Scientist: The target is SoxS from Paracoccus.

Target sequence: MGAAAVMLPLGVRAAPPSGWRLMMVESPACHHCRAWHAQIGPGYAASAAGRAAPILHVDVDGPYPDGLALARRPWITPTFVLLSDGSEAGRIEGYVGQRYFYPVLEEMMRGAGLTLGA

Starting binder: SLEEEIEEELEKLMEEFITEFKPSEEEAEIVKDVVAEIIEAPNLEELTEKEFISLFMKLQKKVQEELSSIFQFNDFNQFMFSQYDEMEEIRSQQ

This is the structural model for those sequences.
């Protein structure tokens, strides 16, 4: 049911990402980003967290999706921003490592009101 | 005591981190303050992974708000969780 969001003003052409998304702000030169891609990336989409909040990969230098409401501009790579209809509901700055990535992410999701499916 | 043993090992890991990553004096003070907050947790010897994650998120947010530029947050984050791993190791030995 996205019908309530169709009244865009003139001059605004794009809506923010809808629903829950995890925005990963990254850089090609970032070795911690490469570690994430090797360790977490292959399984993320199939995980409970990934099904609940599909990943958005964004270069730290842009372009960023239109219409985001962020607490502040990301500057550390990687930064993981949990988005609810384009509004920041939480963030994790930096990669915590393979062992703790999902526990930390899932705690942020719970605190933001995202209920993971069984 | 178990609490004292945990505190001693966490301080040792902190000193090793500072030696390896050579943070600035300001950054080193923040690392020391963070470790002090971990050591002062009310249930240190029984701190669960979930409780530590909550503390980690609080501390990371505080550090980000207090400094406009700080050393390698990726390595700092992983250092934070090495603190928890050491707590678990000590507790498993009783």
């Amino acid at each position: 049911m996205g019908a309530a969001a169709v009244m865009l003003p003139l001059g605004v052409r794009a809506a923010p990402p809808s629903g829950w998304r995890l925005m990963m702000v990254e850089s090609p030169a970032c070795h911690h980003c490469r570690a994430w891609h090797a360790q977490i990336g292959p399984g993320y989409a199939a995980s409970a967290a990934g099904r609940a909040a599909p990943i958005l990969h964004v270069d730290v230098d842009g372009p960023y999706p239109d219409g985001l409401a962020l607490a502040r501009r990301p500057w550390i790579t990687p930064t993981f921003v949990l988005l609810s209809d384009g509004s920041e509901a939480g963030r994790i700055e930096g990669y915590v490592g393979q062992r703790y990535f999902y526990p930390v992410l899932e705690e942020m999701m719970r605190g933001a009101g995202l209920t993971l499916g069984a | 005591s178990l609490e004292e043993e945990i505190e001693e090992e966490l301080e040792k890991l902190m000193e090793e981190f500072i030696t390896e990553f050579k943070p600035s004096e300001e950054e080193a003070e923040i690392v020391k303050d963070v470790v002090a907050e971990i050591i002062e947790a009310p249930n240190l010897e029984e701190l669960t992974e979930k409780e530590f994650i909550s503390l980690f998120m609080k501390l990371q947010k505080k550090v980000q708000e207090e400094l406009s530029s700080i050393f390698q947050f990726n390595d700092f984050n992983q250092f934070m969780f090495s603190q928890y791993d050491e707590m678990e190791e000590i507790r498993s030995q009783q």

The effect of each swap is inferred from a modelled complex, so structures and outcomes alike are computed, not measured.

What happens in the first round, with binder Met57 to Phe and Ser69 to Asp?

Colleague: The pair outperforms the start in silico and becomes the parent, the design that further swaps build on. In helix 3, Met57 rests against target Met108, whereas Phe reaches target Ile92 and Val104. Loop position 69 only grazes target Trp75 either way. An aromatic ring plausibly suits that hydrophobic patch, but neither swap can be credited alone.

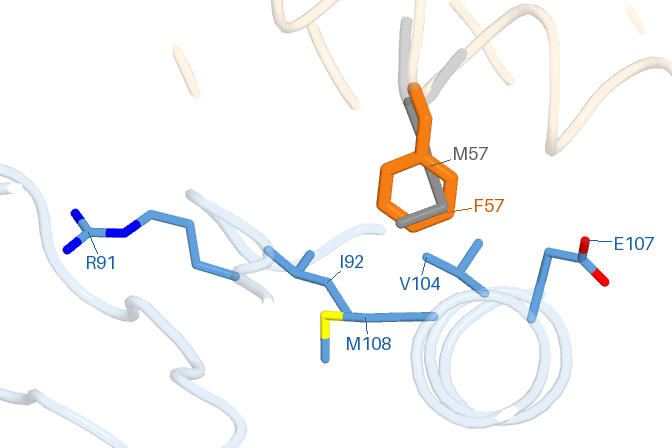
Met57 to Phe, with the old side chain gray, the new one orange, and target residues including Ile92, Val104 and Met108 blue. Throughout, dashed lines are the polar contacts of just the one model drawn; the discussion ignores those that don't recur across predictions.

Scientist: What about Ile70 to Ser, in the binder's loop?

Colleague: Predicted affinity increases, and Ser70 is carried forward. Ile only skims target Trp75, and Ser makes no lasting contact, while binder Gln64 settles against target Glu93. A small polar residue may suit this loop better, though the contacts leave the cause uncertain.

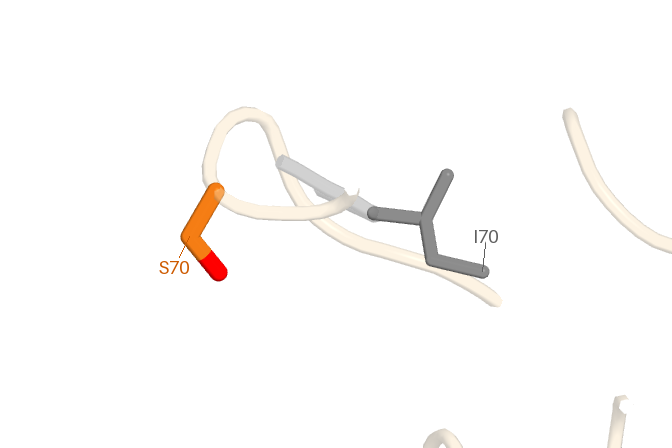
Ile70 to Ser, with the old binder laid onto the new pose and no target residue near enough to draw.

Scientist: And Glu49 to Trp with Asp85 to Ser?

Colleague: That design is predicted to bind more weakly, so the parent stays. In helix 3, Trp49 gives up a salt bridge to target Arg99 and spreads over target Tyr100, Pro103 and Val104. In helix 4, Ser85 trades packing and a hydrogen bond with Tyr100 for a hydrogen bond to Arg99. Binder Ile53 and Phe56 also lose packing, so the bulky ring may disturb helix 3, though either swap could be responsible.

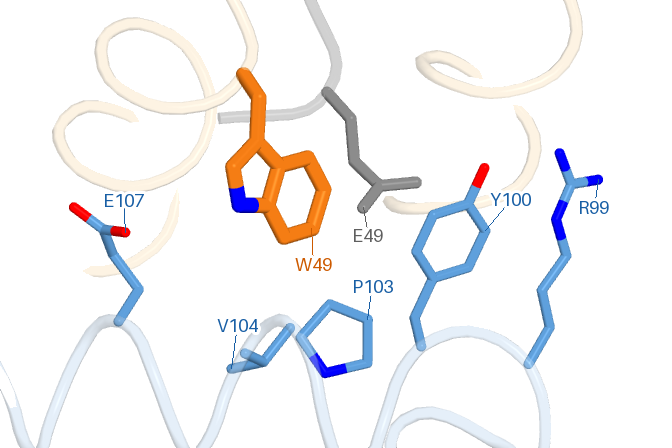
Glu49 to Trp beside target Arg99, Tyr100, Pro103 and Val104.

Scientist: How does Gln64 to Asp fare, in helix 3?

Colleague: It underperforms in silico and is dropped. Gln lies against target Glu93 and hydrogen-bonds to it. Asp gains a salt bridge to target Arg72 but puts a negative charge beside Glu93, and that repulsion may outweigh the gain. Binder Gln78 also loses its packing with target Val96 and Gly97.

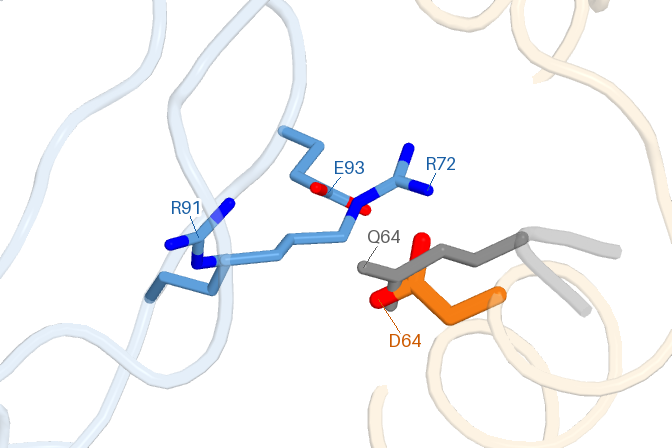
Gln64 to Asp with target Arg72, Arg91 and Glu93.

Scientist: What comes of Glu49 to Val plus Gln60 to Met?

Colleague: Predicted affinity is essentially unchanged, and the parent is retained. Val49 still touches target Tyr100 but cannot pair with Arg99. Met60, also in helix 3, loses glutamine's hydrogen bond to the backbone of target Glu93. Neither polar contact appears indispensable here.

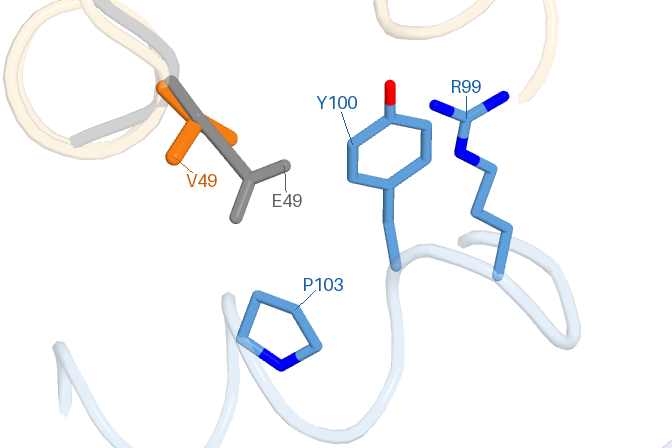
Glu49 to Val near target Arg99, Tyr100 and Pro103.

Scientist: And Ser54 to Ala, in the same helix?

Colleague: It is level with the parent by the score and is not kept. Ser just brushes target Glu107 and Ala has no consistent contact, so there seems little to gain or lose.

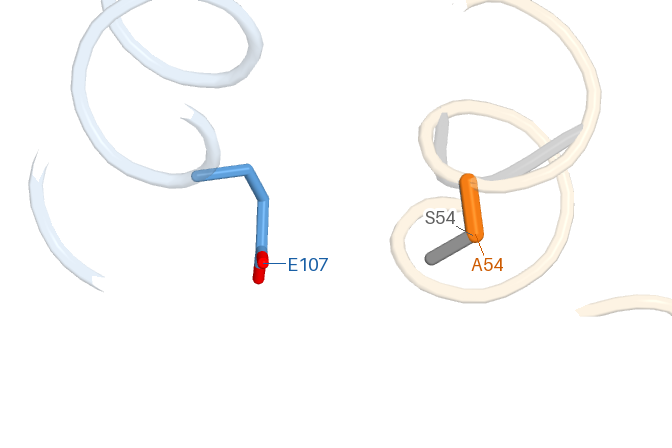
Ser54 to Ala alongside target Glu107.

Scientist: What do Gln60 to Asp and Ser68 to Asn do?

Colleague: They leave the predicted stability of the complex about the same, so the parent stands. Asp60 loses the bond to the backbone of target Glu93, and binder Gln64 loses its own hydrogen bond to that residue. Loop position 68 remains at the fringe of target Trp75. Again, the bond from position 60 looks expendable.

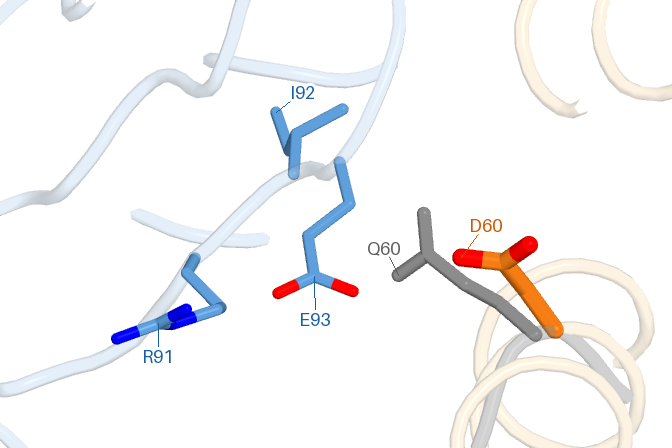
Gln60 to Asp opposite target Arg91, Ile92 and Glu93.

Scientist: How about Phe73 to Ile, in helix 4?

Colleague: The variant matches the parent in silico, and Phe stays. Phe lies against target Trp75 and Ile76, while Ile retains only Ile76. A smaller hydrophobic side chain apparently suffices.

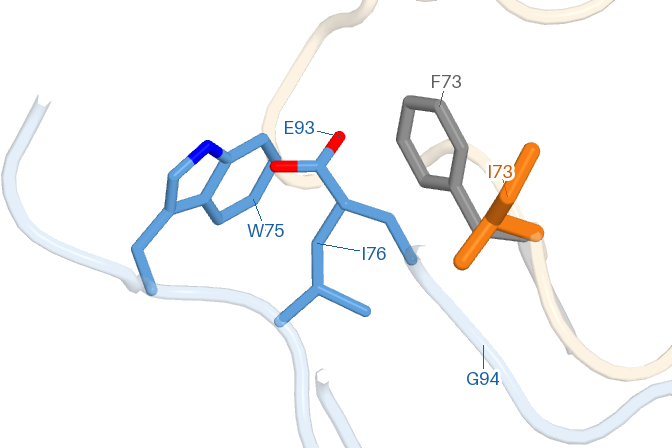
Phe73 to Ile with target Trp75, Ile76, Glu93 and Gly94.

Scientist: What is the effect of Ser68 to Ile?

Colleague: It is predicted to destabilize the complex and is discarded. Both side chains make only glancing contact with target Trp75, which explains little. Farther away, binder Gln78 loses its hydrogen bond to the backbone of target Tyr95 and its packing with Val96 and Gly97, while binder Asn77 gains a bond to the backbone of target Gly94. A branched hydrophobic residue in the loop may shift how helix 4 sits.

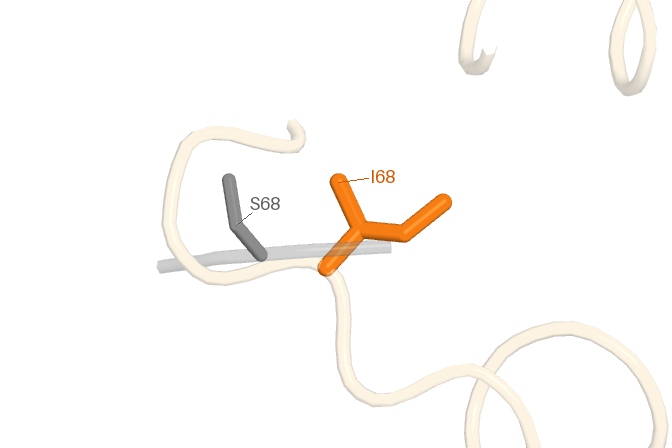
Ser68 to Ile, with no target residue close enough to be shown.

Scientist: Suppose the swaps are Phe81 to Ile and Asp85 to Ser.

Colleague: Predicted affinity decreases sharply, and neither is kept. Phe81, in helix 4, spans target Val96, Tyr100 and Val104, but Ile misses Val104. Ser85 keeps a hydrogen bond to Tyr100 without packing against it, and binder Tyr84 loses that ring too. Thinner coverage of this patch is a likely cause, though the two swaps' shares are unknown.

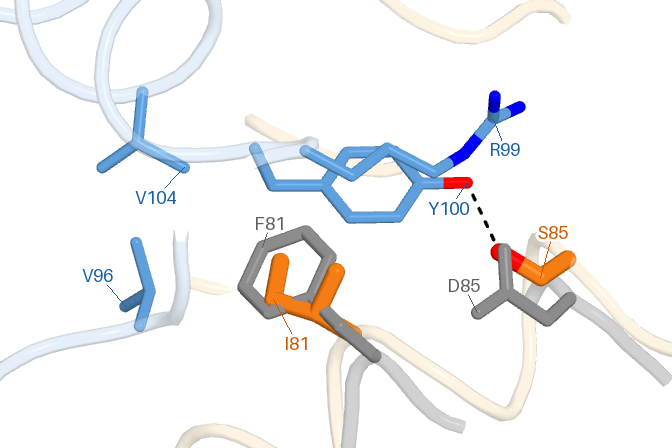
Phe81 to Ile and Asp85 to Ser around target Val96, Arg99, Tyr100 and Val104.

Scientist: And Phe57 to Trp together with Asp85 to Tyr?

Colleague: This pair is far inferior by the score, so the parent remains. Trp57 keeps the hydrophobic contacts, reaches target Glu107 and hydrogen-bonds to the backbone of target Val104. Binder Glu88 also gains a salt bridge to target Arg99. However, Tyr85 hardly meets target Tyr100, and binder Gln60 and Gln64 lose their bonds to target Glu93. The larger rings may fit poorly despite the added contacts.

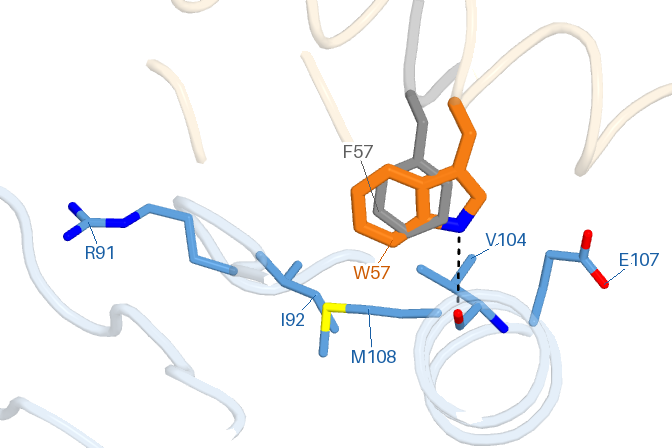
Phe57 to Trp among target Ile92, Val104, Glu107 and Met108.

Scientist: Where do Lys50 to Asn and Phe81 to Trp lead?

Colleague: The design is predicted to bind much more weakly and is set aside. Asn50, in helix 3, loses only a faint contact with target Glu107, and Trp81 meets the same target residues as Phe. The contacts don't explain so large a drop, although Trp may be too big to sit well there.

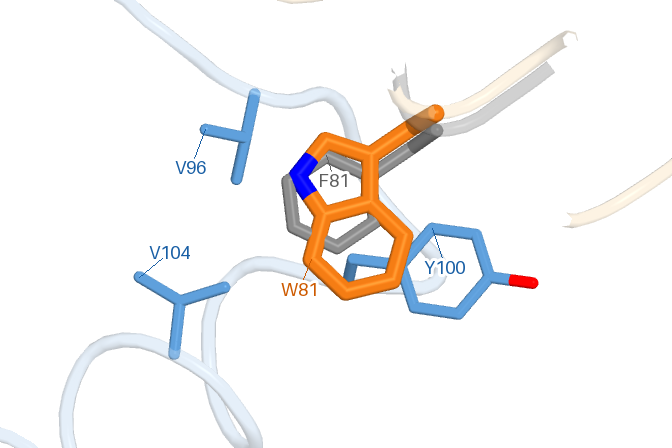
Phe81 to Trp against target Val96, Tyr100 and Val104.

Scientist: What does Glu49 to Tyr do on its own?

Colleague: It underperforms by a wide margin in silico, so Glu stays. Tyr keeps contact with target Tyr100 and adds Pro103, but loses the Arg99 salt bridge, and binder Gln64 loses its bond to target Glu93. Each loss is tolerated in an earlier round. Since the Trp49 design also suffers and the Val49 design does not, aromatic bulk is the likelier problem.

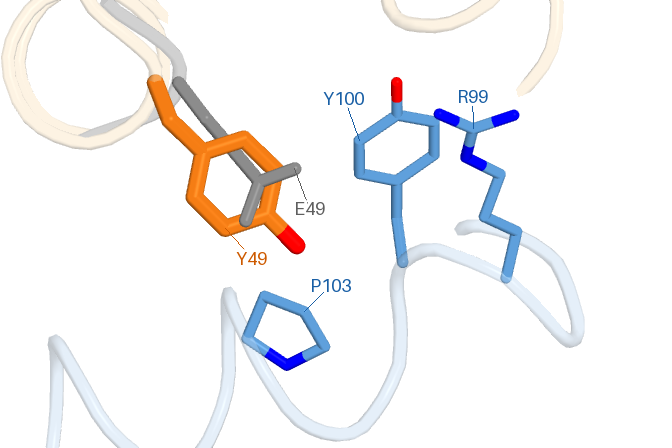
Glu49 to Tyr next to target Arg99, Tyr100 and Pro103.

Scientist: How about Lys50 to Arg with Gln64 to Val?

Colleague: Together they are predicted to stabilize the complex, and this becomes the parent. Where Lys scarcely reaches target Glu107, Arg forms a salt bridge with it and lies along both Glu107 and target Arg110, despite the latter's like charge. Val64 gives up the hydrogen bond to target Glu93 but stays against it and adds target Ile76. Better charge pairing, nonpolar packing or both could account for the gain.

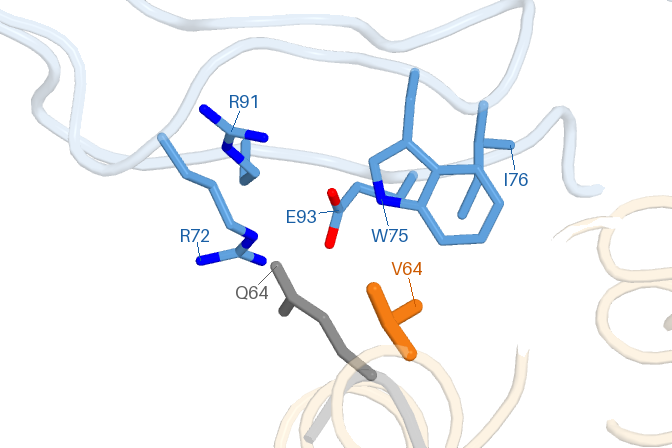
Gln64 to Val with target Arg72, Trp75, Ile76 and Glu93.

Scientist: And Phe52 to Tyr plus Glu88 to Lys?

Colleague: Predicted affinity holds about steady, and neither is adopted. Position 52, in helix 3, has no persistent target contact with either ring. In helix 4, Lys88 hydrogen-bonds to target Tyr100, where Glu had no stable partner. The salt bridge with target Arg99 passes from binder Glu49 to Asp85, perhaps an even exchange.

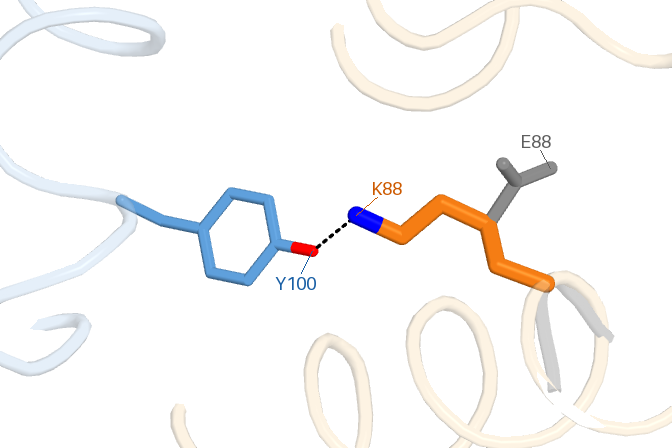
Glu88 to Lys near target Tyr100.

Scientist: What happens with Gln60 to Leu and Asp69 to Glu?

Colleague: They are predicted to destabilize the complex greatly and are rejected. Leu60 loses both the backbone bond and the packing with target Glu93, and binder Phe56 comes off target Val96. Loop residue 69, which rests on target Trp75 in this parent, still does so as Glu. Met and Asp at position 60 are tolerated in the earlier parent, so the missing bond alone is a poor explanation. Leucine itself, Glu69 or the changed background could matter.

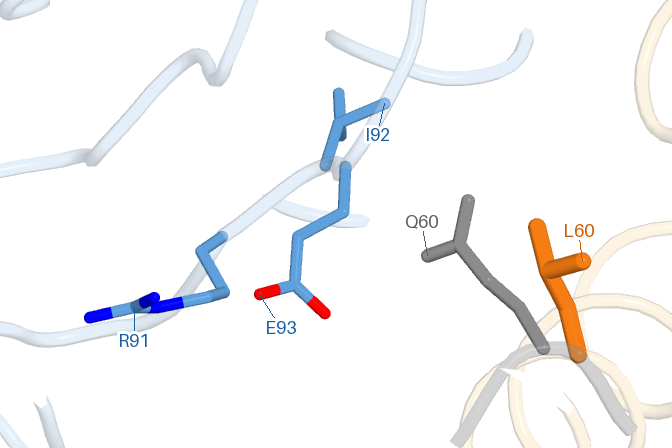
Gln60 to Leu facing target Arg91, Ile92 and Glu93.

Scientist: Which design is best overall?

Colleague: The one carrying Lys50 to Arg, Met57 to Phe, Gln64 to Val, Ser69 to Asp and Ile70 to Ser. It is far superior to the start by the score, and its interface is predicted with confidence.

Final binder: SLEEEIEEELEKLMEEFITEFKPSEEEAEIVKDVVAEIIEAPNLEELTEREFISLFFKLQKKVVEELSDSFQFNDFNQFMFSQYDEMEEIRSQQ

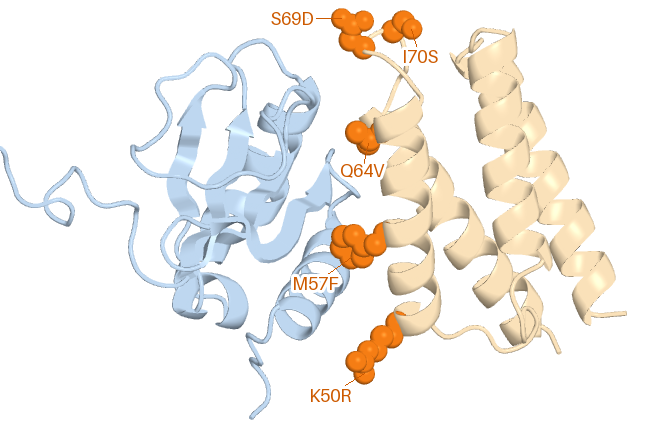
The whole final complex, with the target pale blue, the binder pale orange, and side chains that differ from the start as orange spheres.

Scientist: So what does this target want from a binder?

Colleague: The predictions favor two helices covering the hydrophobic surface around target Ile92, Val96, Tyr100, Pro103 and Val104. Binder Ile53, Phe56, Phe57, Phe81 and Tyr84 supply that cover, and Asp85 hydrogen-bonds to target Tyr100. The amides of binder Asn74, Asn77 and Gln78 bond to the target's backbone, though no swap tests them. Gln60 does likewise and is the safest choice at its position.

Around that core, the favored design has Arg50 facing target Glu107, a compact nonpolar Val64 and a hydrophobic residue 73 against target Ile76, and small polar residues at binder loop positions 68 to 70.

The predictions argue against aromatic bulk at binder position 49, a negative charge at 64 and Ile at 68 or 70. Designs that replace Phe81 or Asp85, or enlarge Phe57, also fare worse, although that evidence comes entirely from paired swaps.